# Side-chain edits in a nanobody designed against a Rhodopirellula cupin

An acidic surface made mostly of loops poses an awkward chemical problem. Its carboxylates and exposed backbone groups are already well served by water, so a binder must replace the hydrogen bonds it displaces while finding enough nonpolar surface to bury. The site considered here, on the Cupin 2 conserved barrel domain-containing protein from Rhodopirellula, was of this kind, with prolines scattered among its charged residues.

Target sequence: MVAKPEIVDLTRIKPVECPCGQARRAFAESPEFPGTLHLTQISLDAKPHHHRDHTEVYVILTCDADAAIELNGELHPVRPLMSILIPPGVQHRAVGKMEVLIVCTPEFDPADEHFGDPAVSSA

Starting nanobody: QVQLVESGGGLVQAGGSLRLSCAASGSIYRVYIMGWYRQAPGKQREVVATSKRAGGIYYADSVKGRFTISRDNDKNTVDLQMNNLKPEDTADYYCRAFIRLLSGSLGWYWGQGTQVTVSS

The two are predicted to dock like this:
Amino acid sequence: MVAKPEIVDLTRIKPVECPCGQARRAFAESPEFPGTLHLTQISLDAKPHHHRDHTEVYVILTCDADAAIELNGELHPVRPLMSILIPPGVQHRAVGKMEVLIVCTPEFDPADEHFGDPAVSSA
Amino acid sequence: QVQLVESGGGLVQAGGSLRLSCAASGSIYRVYIMGWYRQAPGKQREVVATSKRAGGIYYADSVKGRFTISRDNDKNTVDLQMNNLKPEDTADYYCRAFIRLLSGSLGWYWGQGTQVTVSS
């Protein structure tokens, strides 16, 4: 089986508004990539959330000196090139301004954003 | 275990239409990608169209405007409406899906294929 390679320049993708700022999304229509790639500029604090269905990997590209990632209520300071793997069920949010490369697998689905406690861990 | 079963293939004159259907069954938690691939004699298998659960759709350039993919997430089915068929569309057509099983296992599955022949 042969699929063609795809090359994108994320900086040339039109951004979309998201609760935390802006996102540029690639490969959502790629036939054999079971995920999505996001370049996300975070400029607004968001509520903690979790996903039931997918894993996210954050790679910090740029960030303010006081930027952090909140994971299950704990703040973790970040710096460029720190990487964070966020499995399903982990509450998370970005705190402060940063630019993040995010890989979601399986693909991003806005309907899979959930707020509040993940009851799945008690079962 | 998962089974993909295609239907709807056959012989059709150039300019005609066919509708292919594929159903996924078994111990399925969720189907993320469903799509159609084809292989003509002597050629490599190629992607024709895919549909991701979150809405992403892909078509090969050779079929854009003539083929339409659609899916039903409740039934775990995907259809391919093929209009204005050409002799070059003659191939075995295969359903393929990316599926998480109830066991937690995640992977790709193929159907057995259905033959489409377009006569001139």

Every structure and every verdict on binding came from prediction, and nothing was measured. Residues are numbered sequentially along each chain, without an antibody numbering scheme.

In the starting model, the binder's CDR2 lay against target loop 27–35 and target E107, while CDR1 reached target D53, P34 and P106. CDR3 and the framework met target E32, P34 and the N terminus. Each trial was compared with the working design, the best one up to that point.

## Trial 1. Y32W

Binder Y32, in CDR1, rested against target P106 and was enlarged to tryptophan. The edit was predicted to be harmless but no help, and it was not kept. The indole retained P106 and also reached target D53 and E107. Either aromatic ring could apparently cover the proline, and the extra reach brought no clear benefit.

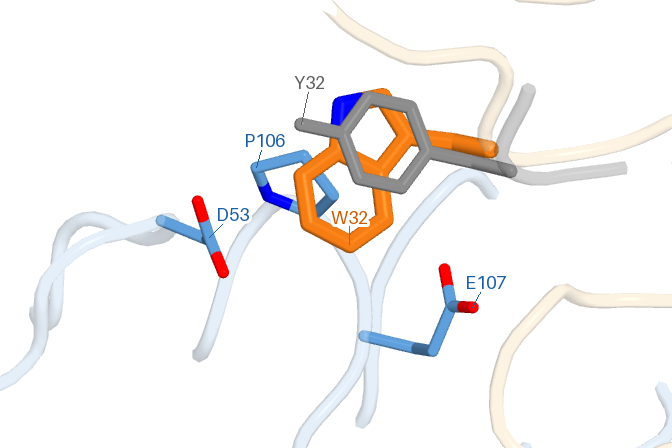
Y32W beside target D53, P106 and E107, with the old side chain in gray, the new one in orange and target residues in blue. Here and below, any dashes link polar atoms that lie close in one sampled model; only those that persist from model to model count as bonds in the text.

## Trial 2. Y32A/F98G/L106W

Binder Y32 lay on target P106. In CDR3, F98 lay on target P34, and L106 only grazed target P106. Together the edits were predicted to weaken binding severely and were discarded. The variant could not be placed on the target with confidence. Stripping the aromatic rings from both prolines was a plausible cause, although the bulky new tryptophan may have contributed.

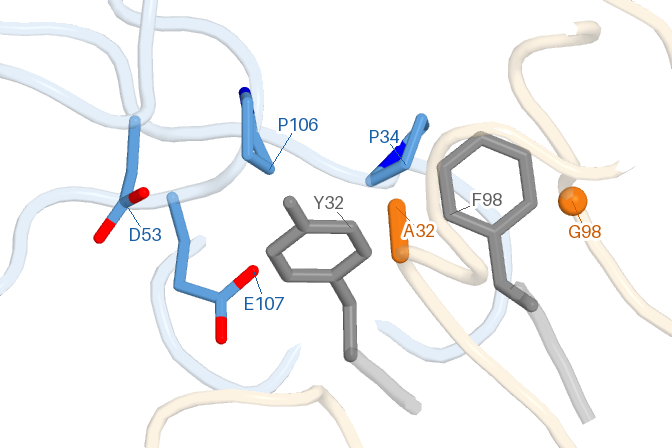
Y32A and F98G, shown with target P34, D53, P106 and E107.

## Trial 3. R30S

Binder R30, in CDR1, formed a salt bridge with target D53. Replacing it with serine was predicted to be harmful, so arginine stayed. No reliable model of the complex emerged. Serine is short and uncharged, and this single edit suggested that the ion pair helped hold CDR1 in place.

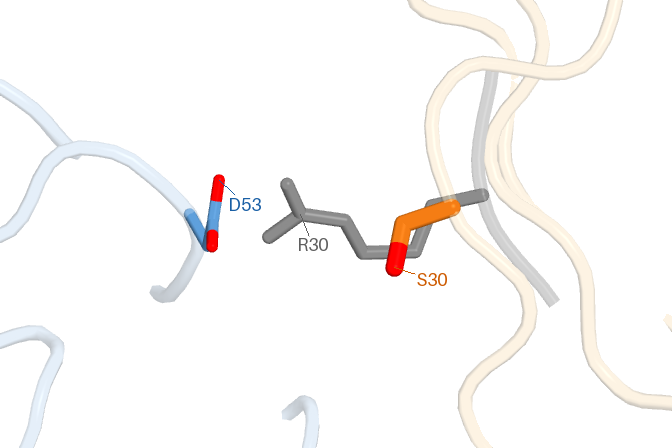
R30S and target D53.

## Trial 4. K52R/F98R/W108F

Binder K52, in CDR2, hydrogen-bonded to the backbone of target F27, A28, S30 and F33 and lay against A28 and E107. In CDR3, F98 covered target P34 and W108 leaned on target E32. Binding was predicted to weaken, and the set was dropped. The binding orientation became uncertain, leaving no contacts to interpret. A charge in place of the ring over P34 might have been unfavorable, but the three edits could not be separated.

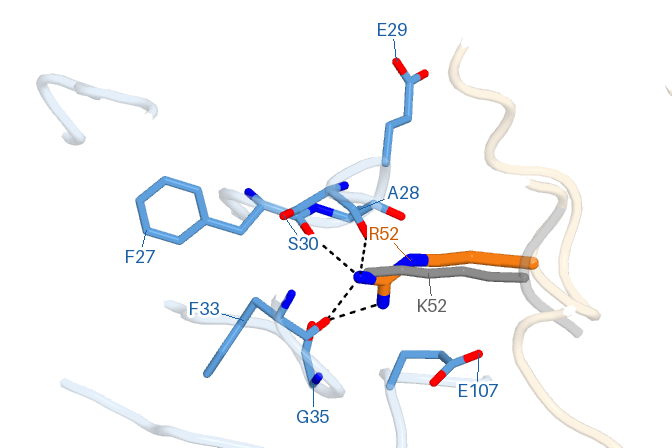
K52R, shown with target F27, A28, E29, S30, F33, G35 and E107.

## Trial 5. T50A/F98Y

Binder T50, in CDR2, touched target P31, and F98 touched target P34. This pair of edits was predicted to strengthen binding and entered the working design. A50 and Y98 each kept the same proline partner, while binder K52 gained contact with target E29 and a salt bridge to target E107. A smaller residue at 50 may have let CDR2 settle more snugly, and tyrosine preserved the ring at 98. Neither edit was tested alone.

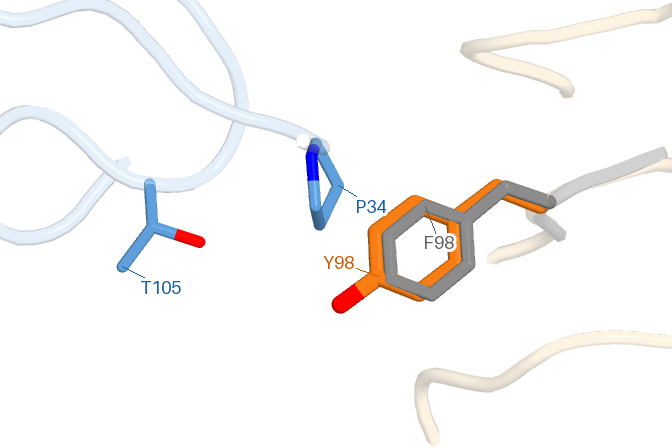
F98Y next to target P34 and T105.

## Trial 6. K52T/R96S/Y98R

Binder K52 bonded to the backbone of target loop 27–35 and paired with target E107. In CDR3, R96 formed a salt bridge with target E32, and Y98 covered target P34. The combination was predicted to be very harmful and was rejected. It yielded no trustworthy bound structure. Threonine and serine probably could not replace the reach and charge of the basic residues, and the ring over P34 was removed at the same time.

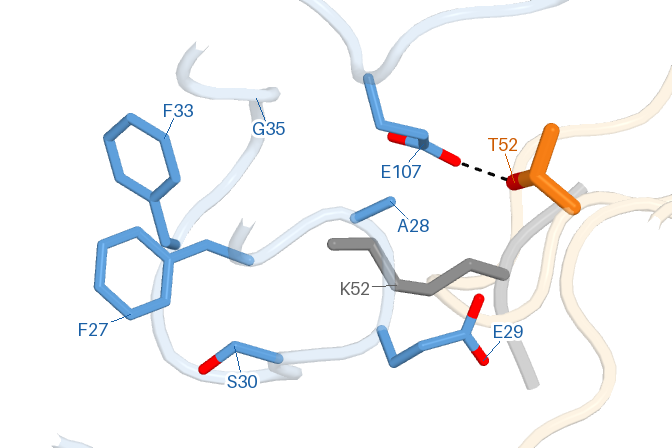
K52T, shown with target F27, A28, E29, S30, F33, G35 and E107.

## Trial 7. Y29F/R30L

Both CDR1 residues engaged target D53, binder Y29 through a hydrogen bond and R30 through its salt bridge. The edits were predicted to weaken binding, and the working design stood. Neither F29 nor L30 maintained contact with the target. Removing the hydroxyl and the guanidinium presumably deprived the aspartate of its polar partners. This agreed with R30S, although the share due to Y29F remained unknown.

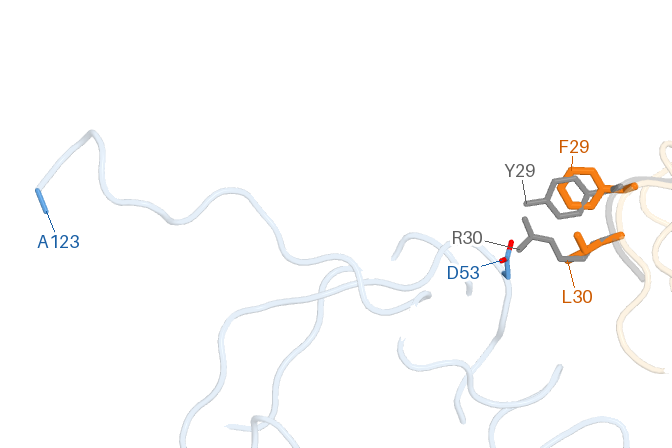
Y29F and R30L, shown with target D53 and A123.

## Trial 8. K52R

Binder K52, which bonded to the backbone of target F27, A28, S30 and F33 and paired with target E107, was this time the only residue changed. Arginine was predicted to be helpful and was carried forward. It preserved those interactions and added a hydrogen bond to the backbone of target G35. A guanidinium spreads its donors more widely than an ammonium group, which likely suited the loop's array of carbonyls. The loss in trial 4 therefore probably arose from the accompanying edits, though the background also differed.

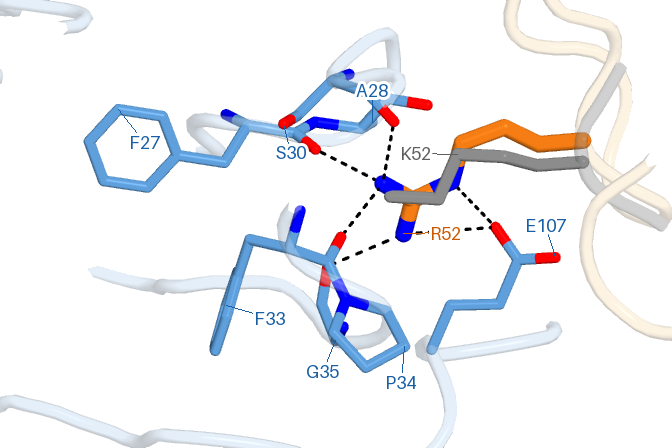
K52R among target F27, A28, S30, F33, P34, G35 and E107.

## Trial 9. I33A/R100K

Binder I33, in CDR1, sat against target P34, while R100, in CDR3, only brushed target D53 and P106. Weaker binding was predicted, and neither edit was retained. A33 lost steady contact with the target, and K100 stayed marginal. Binder W108 shifted from target E32 to P34, and binder Y37 and R52 gained hydrogen bonds to the target backbone. These adjustments apparently did not make up for the lost isoleucine packing, though R100K may also have carried a cost.

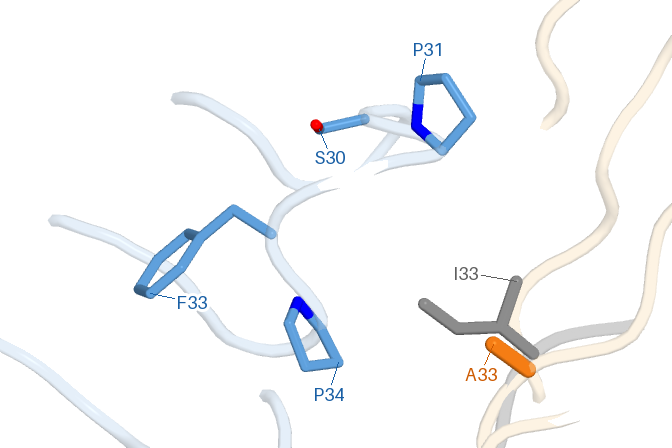
I33A, shown with target S30, P31, F33 and P34.

## Trial 10. A54P

Binder A54, in CDR2, lay against target E107 and hydrogen-bonded to it through its own backbone. Proline was predicted to weaken binding sharply and was not adopted. The hydrogen bond disappeared, and P54 merely skimmed target E107, F108 and D109. Proline lacks an amide hydrogen and restricts backbone geometry, either of which could explain the loss. A new salt bridge from binder D61 to target K4 did not compensate.

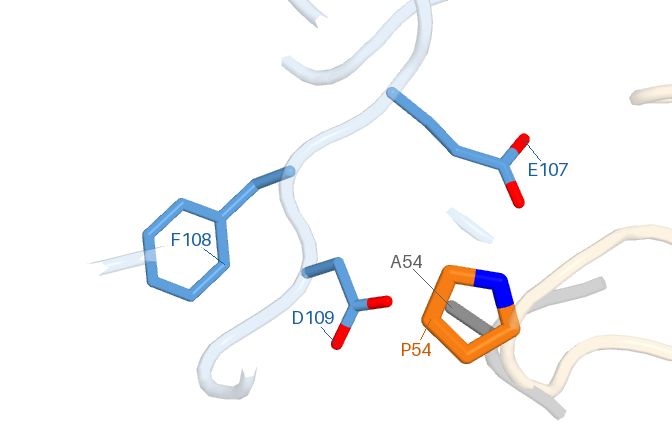
A54P beside target E107, F108 and D109.

## Trial 11. L101T

Binder L101, in CDR3, had no persistent contact with the target. Threonine was predicted to leave binding essentially unchanged, and the working design kept leucine. T101 also stayed clear of the target, although binder R30 gained packing against target D53. A side chain outside the interface presumably had little to gain or lose.

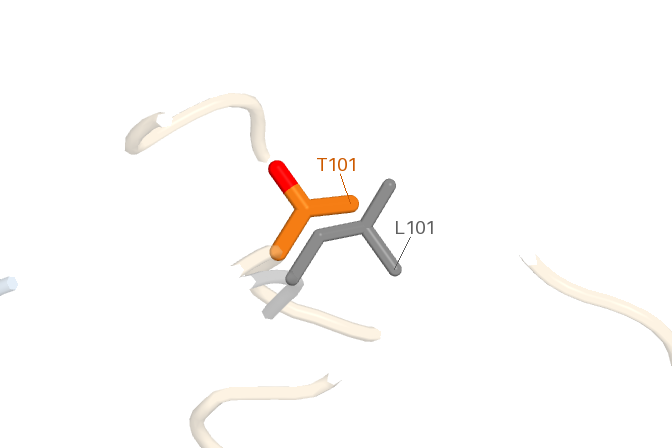
L101T, with no target residue close enough to be drawn.

## Trial 12. Y32W/I99L/L101T

Binder Y32 rested on target P106, whereas I99 and L101 in CDR3 had no lasting target partners. The three edits were predicted to strengthen binding, and all joined the working design. W32 lay against target D53 as well as P106, and binder R100 gained a hydrogen bond to the backbone of D53. L99 and T101 remained out of contact.

Y32W and L101T had each been neutral alone, the former in an earlier background, and I99L was never isolated. A small adjustment of CDR3 may have positioned R100 better, but no single edit could be credited.

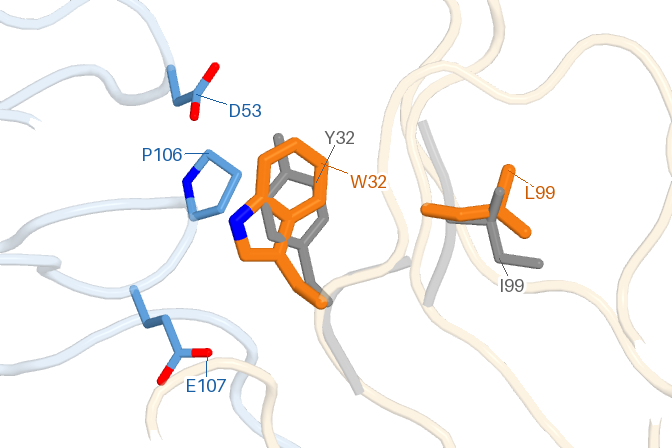
Y32W and I99L, shown with target D53, P106 and E107.

## Trial 13. A50F/G56N

In CDR2, binder A50 touched target P31, and G56 lay at the fringe of target A28 and E29. The pair was predicted to be strongly harmful and was set aside. F50 spread across target E29, S30 and P31, and N56 met target A28. However, binder R52 lost its contact with target E29, Y58 lost target P31, and W108 moved from target E32 to P34. The added bulk probably pushed the neighbors out of register, and losing glycine may also have strained the CDR2 turn.

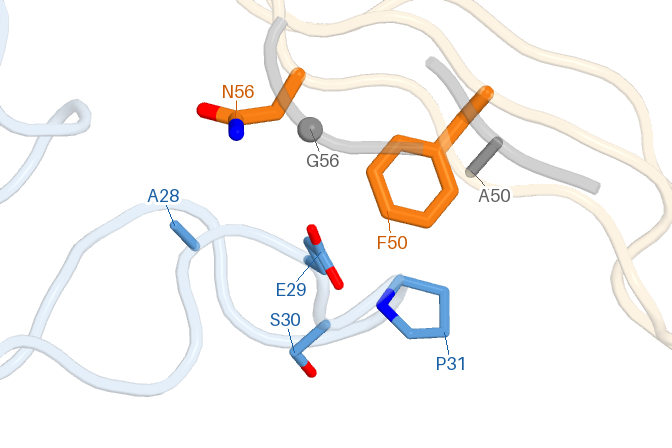
A50F and G56N against target A28, E29, S30 and P31.

## Trial 14. Y29K/W32G/R53H

Binder Y29 hydrogen-bonded to target D53, W32 covered target D53 and P106, and R53 in CDR2 bonded through its backbone to target E107. These edits were predicted to weaken binding greatly, and none was kept. K29 bonded to the backbone of the target's R52 instead of to D53, G32 scarcely reached target E107, and binder R30 gained a salt bridge to target D109. H53 retained the backbone bond. As in trial 2, uncovering P106 was a likely cost, though it was again mixed with other changes.

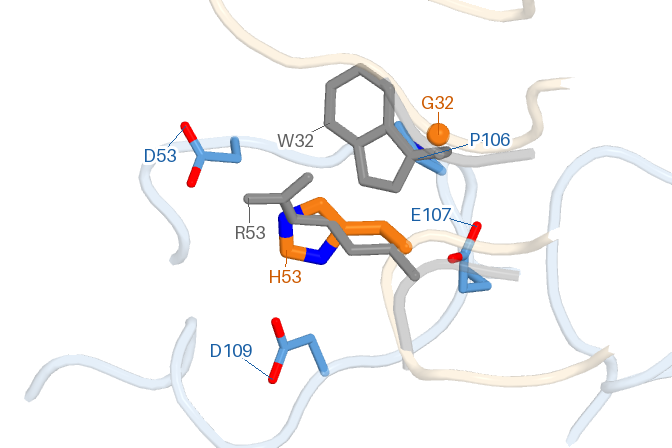
W32G and R53H, shown with target D53, P106, E107 and D109.

## Trial 15. R30L/I33L

Binder R30 paired with target D53, and I33 sat against target P34. The two leucines were predicted to be harmful and were not carried forward. L30 hardly reached D53, and L33 lay on target P31, leaving binder R52 and W108 to meet P34. Binder R52 lost its backbone bond to target A28 and its contact with E29, and R100 lost its bond to target D53. The missing salt bridge could account for the decline, although leucine's different branching at 33 may have added to it.

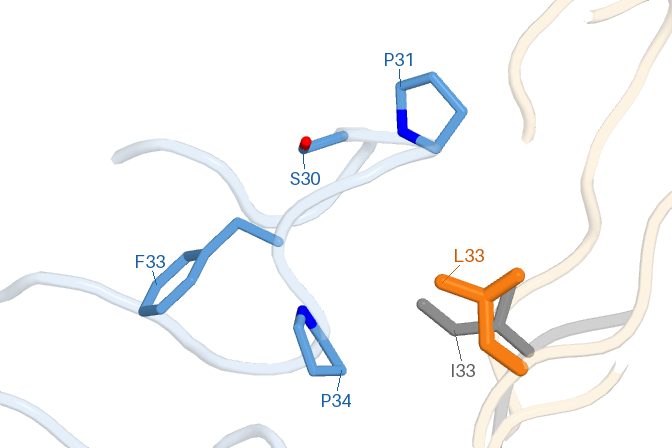
I33L, shown with target S30, P31, F33 and P34.

## The resulting design

The best design came from trial 12 and carried Y32W/T50A/K52R/F98Y/I99L/L101T. It was predicted to bind much more strongly than the starting nanobody, and its interface was modelled with confidence.

Final sequence: QVQLVESGGGLVQAGGSLRLSCAASGSIYRVWIMGWYRQAPGKQREVVAASRRAGGIYYADSVKGRFTISRDNDKNTVDLQMNNLKPEDTADYYCRAYLRTLSGSLGWYWGQGTQVTVSS

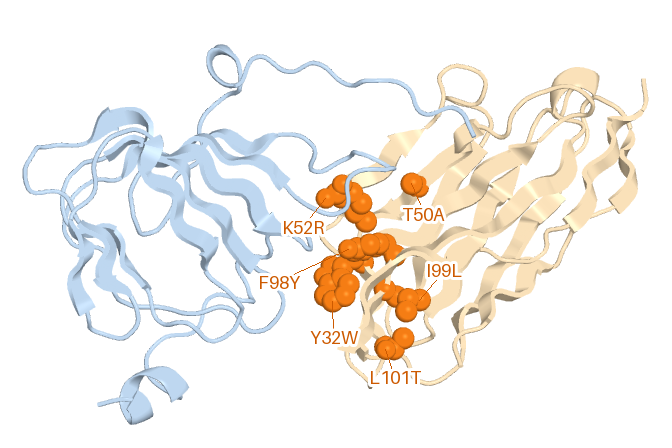
The whole final complex, with the target in pale blue, the binder in pale orange and the side chains that differ from the start as orange spheres.

## What the target wanted from a binder

The predictions favored long basic side chains at two anchor points. At binder 52, arginine did better than lysine, bonding to the backbone of target loop 27–35 while pairing with target E107. At binder 30, arginine paired with target D53, supported by Y29 and R100. Single edits backed both preferences, as they did the need for a backbone at binder 54 able to bond to E107.

Around these anchors, the models favored nonpolar cover for the target's prolines: tyrosine or tryptophan at binder 32 over P106, isoleucine at 33 and an aromatic ring at 98 over P34, and a small residue at 50 beside P31. This evidence came mostly from combined edits and was less certain. Binder R96, Y37 and W108 engaged target E32, and framework residues met the target's N terminus, but none was tested alone. Binder 101 tolerated a polar replacement.

The predictions argued against an uncharged residue at binder 30 and proline at 54. More tentatively, they disfavored shrinking 32, 33 or 52, replacing the ring at 98 with glycine or arginine, and adding bulk at 50 and 56.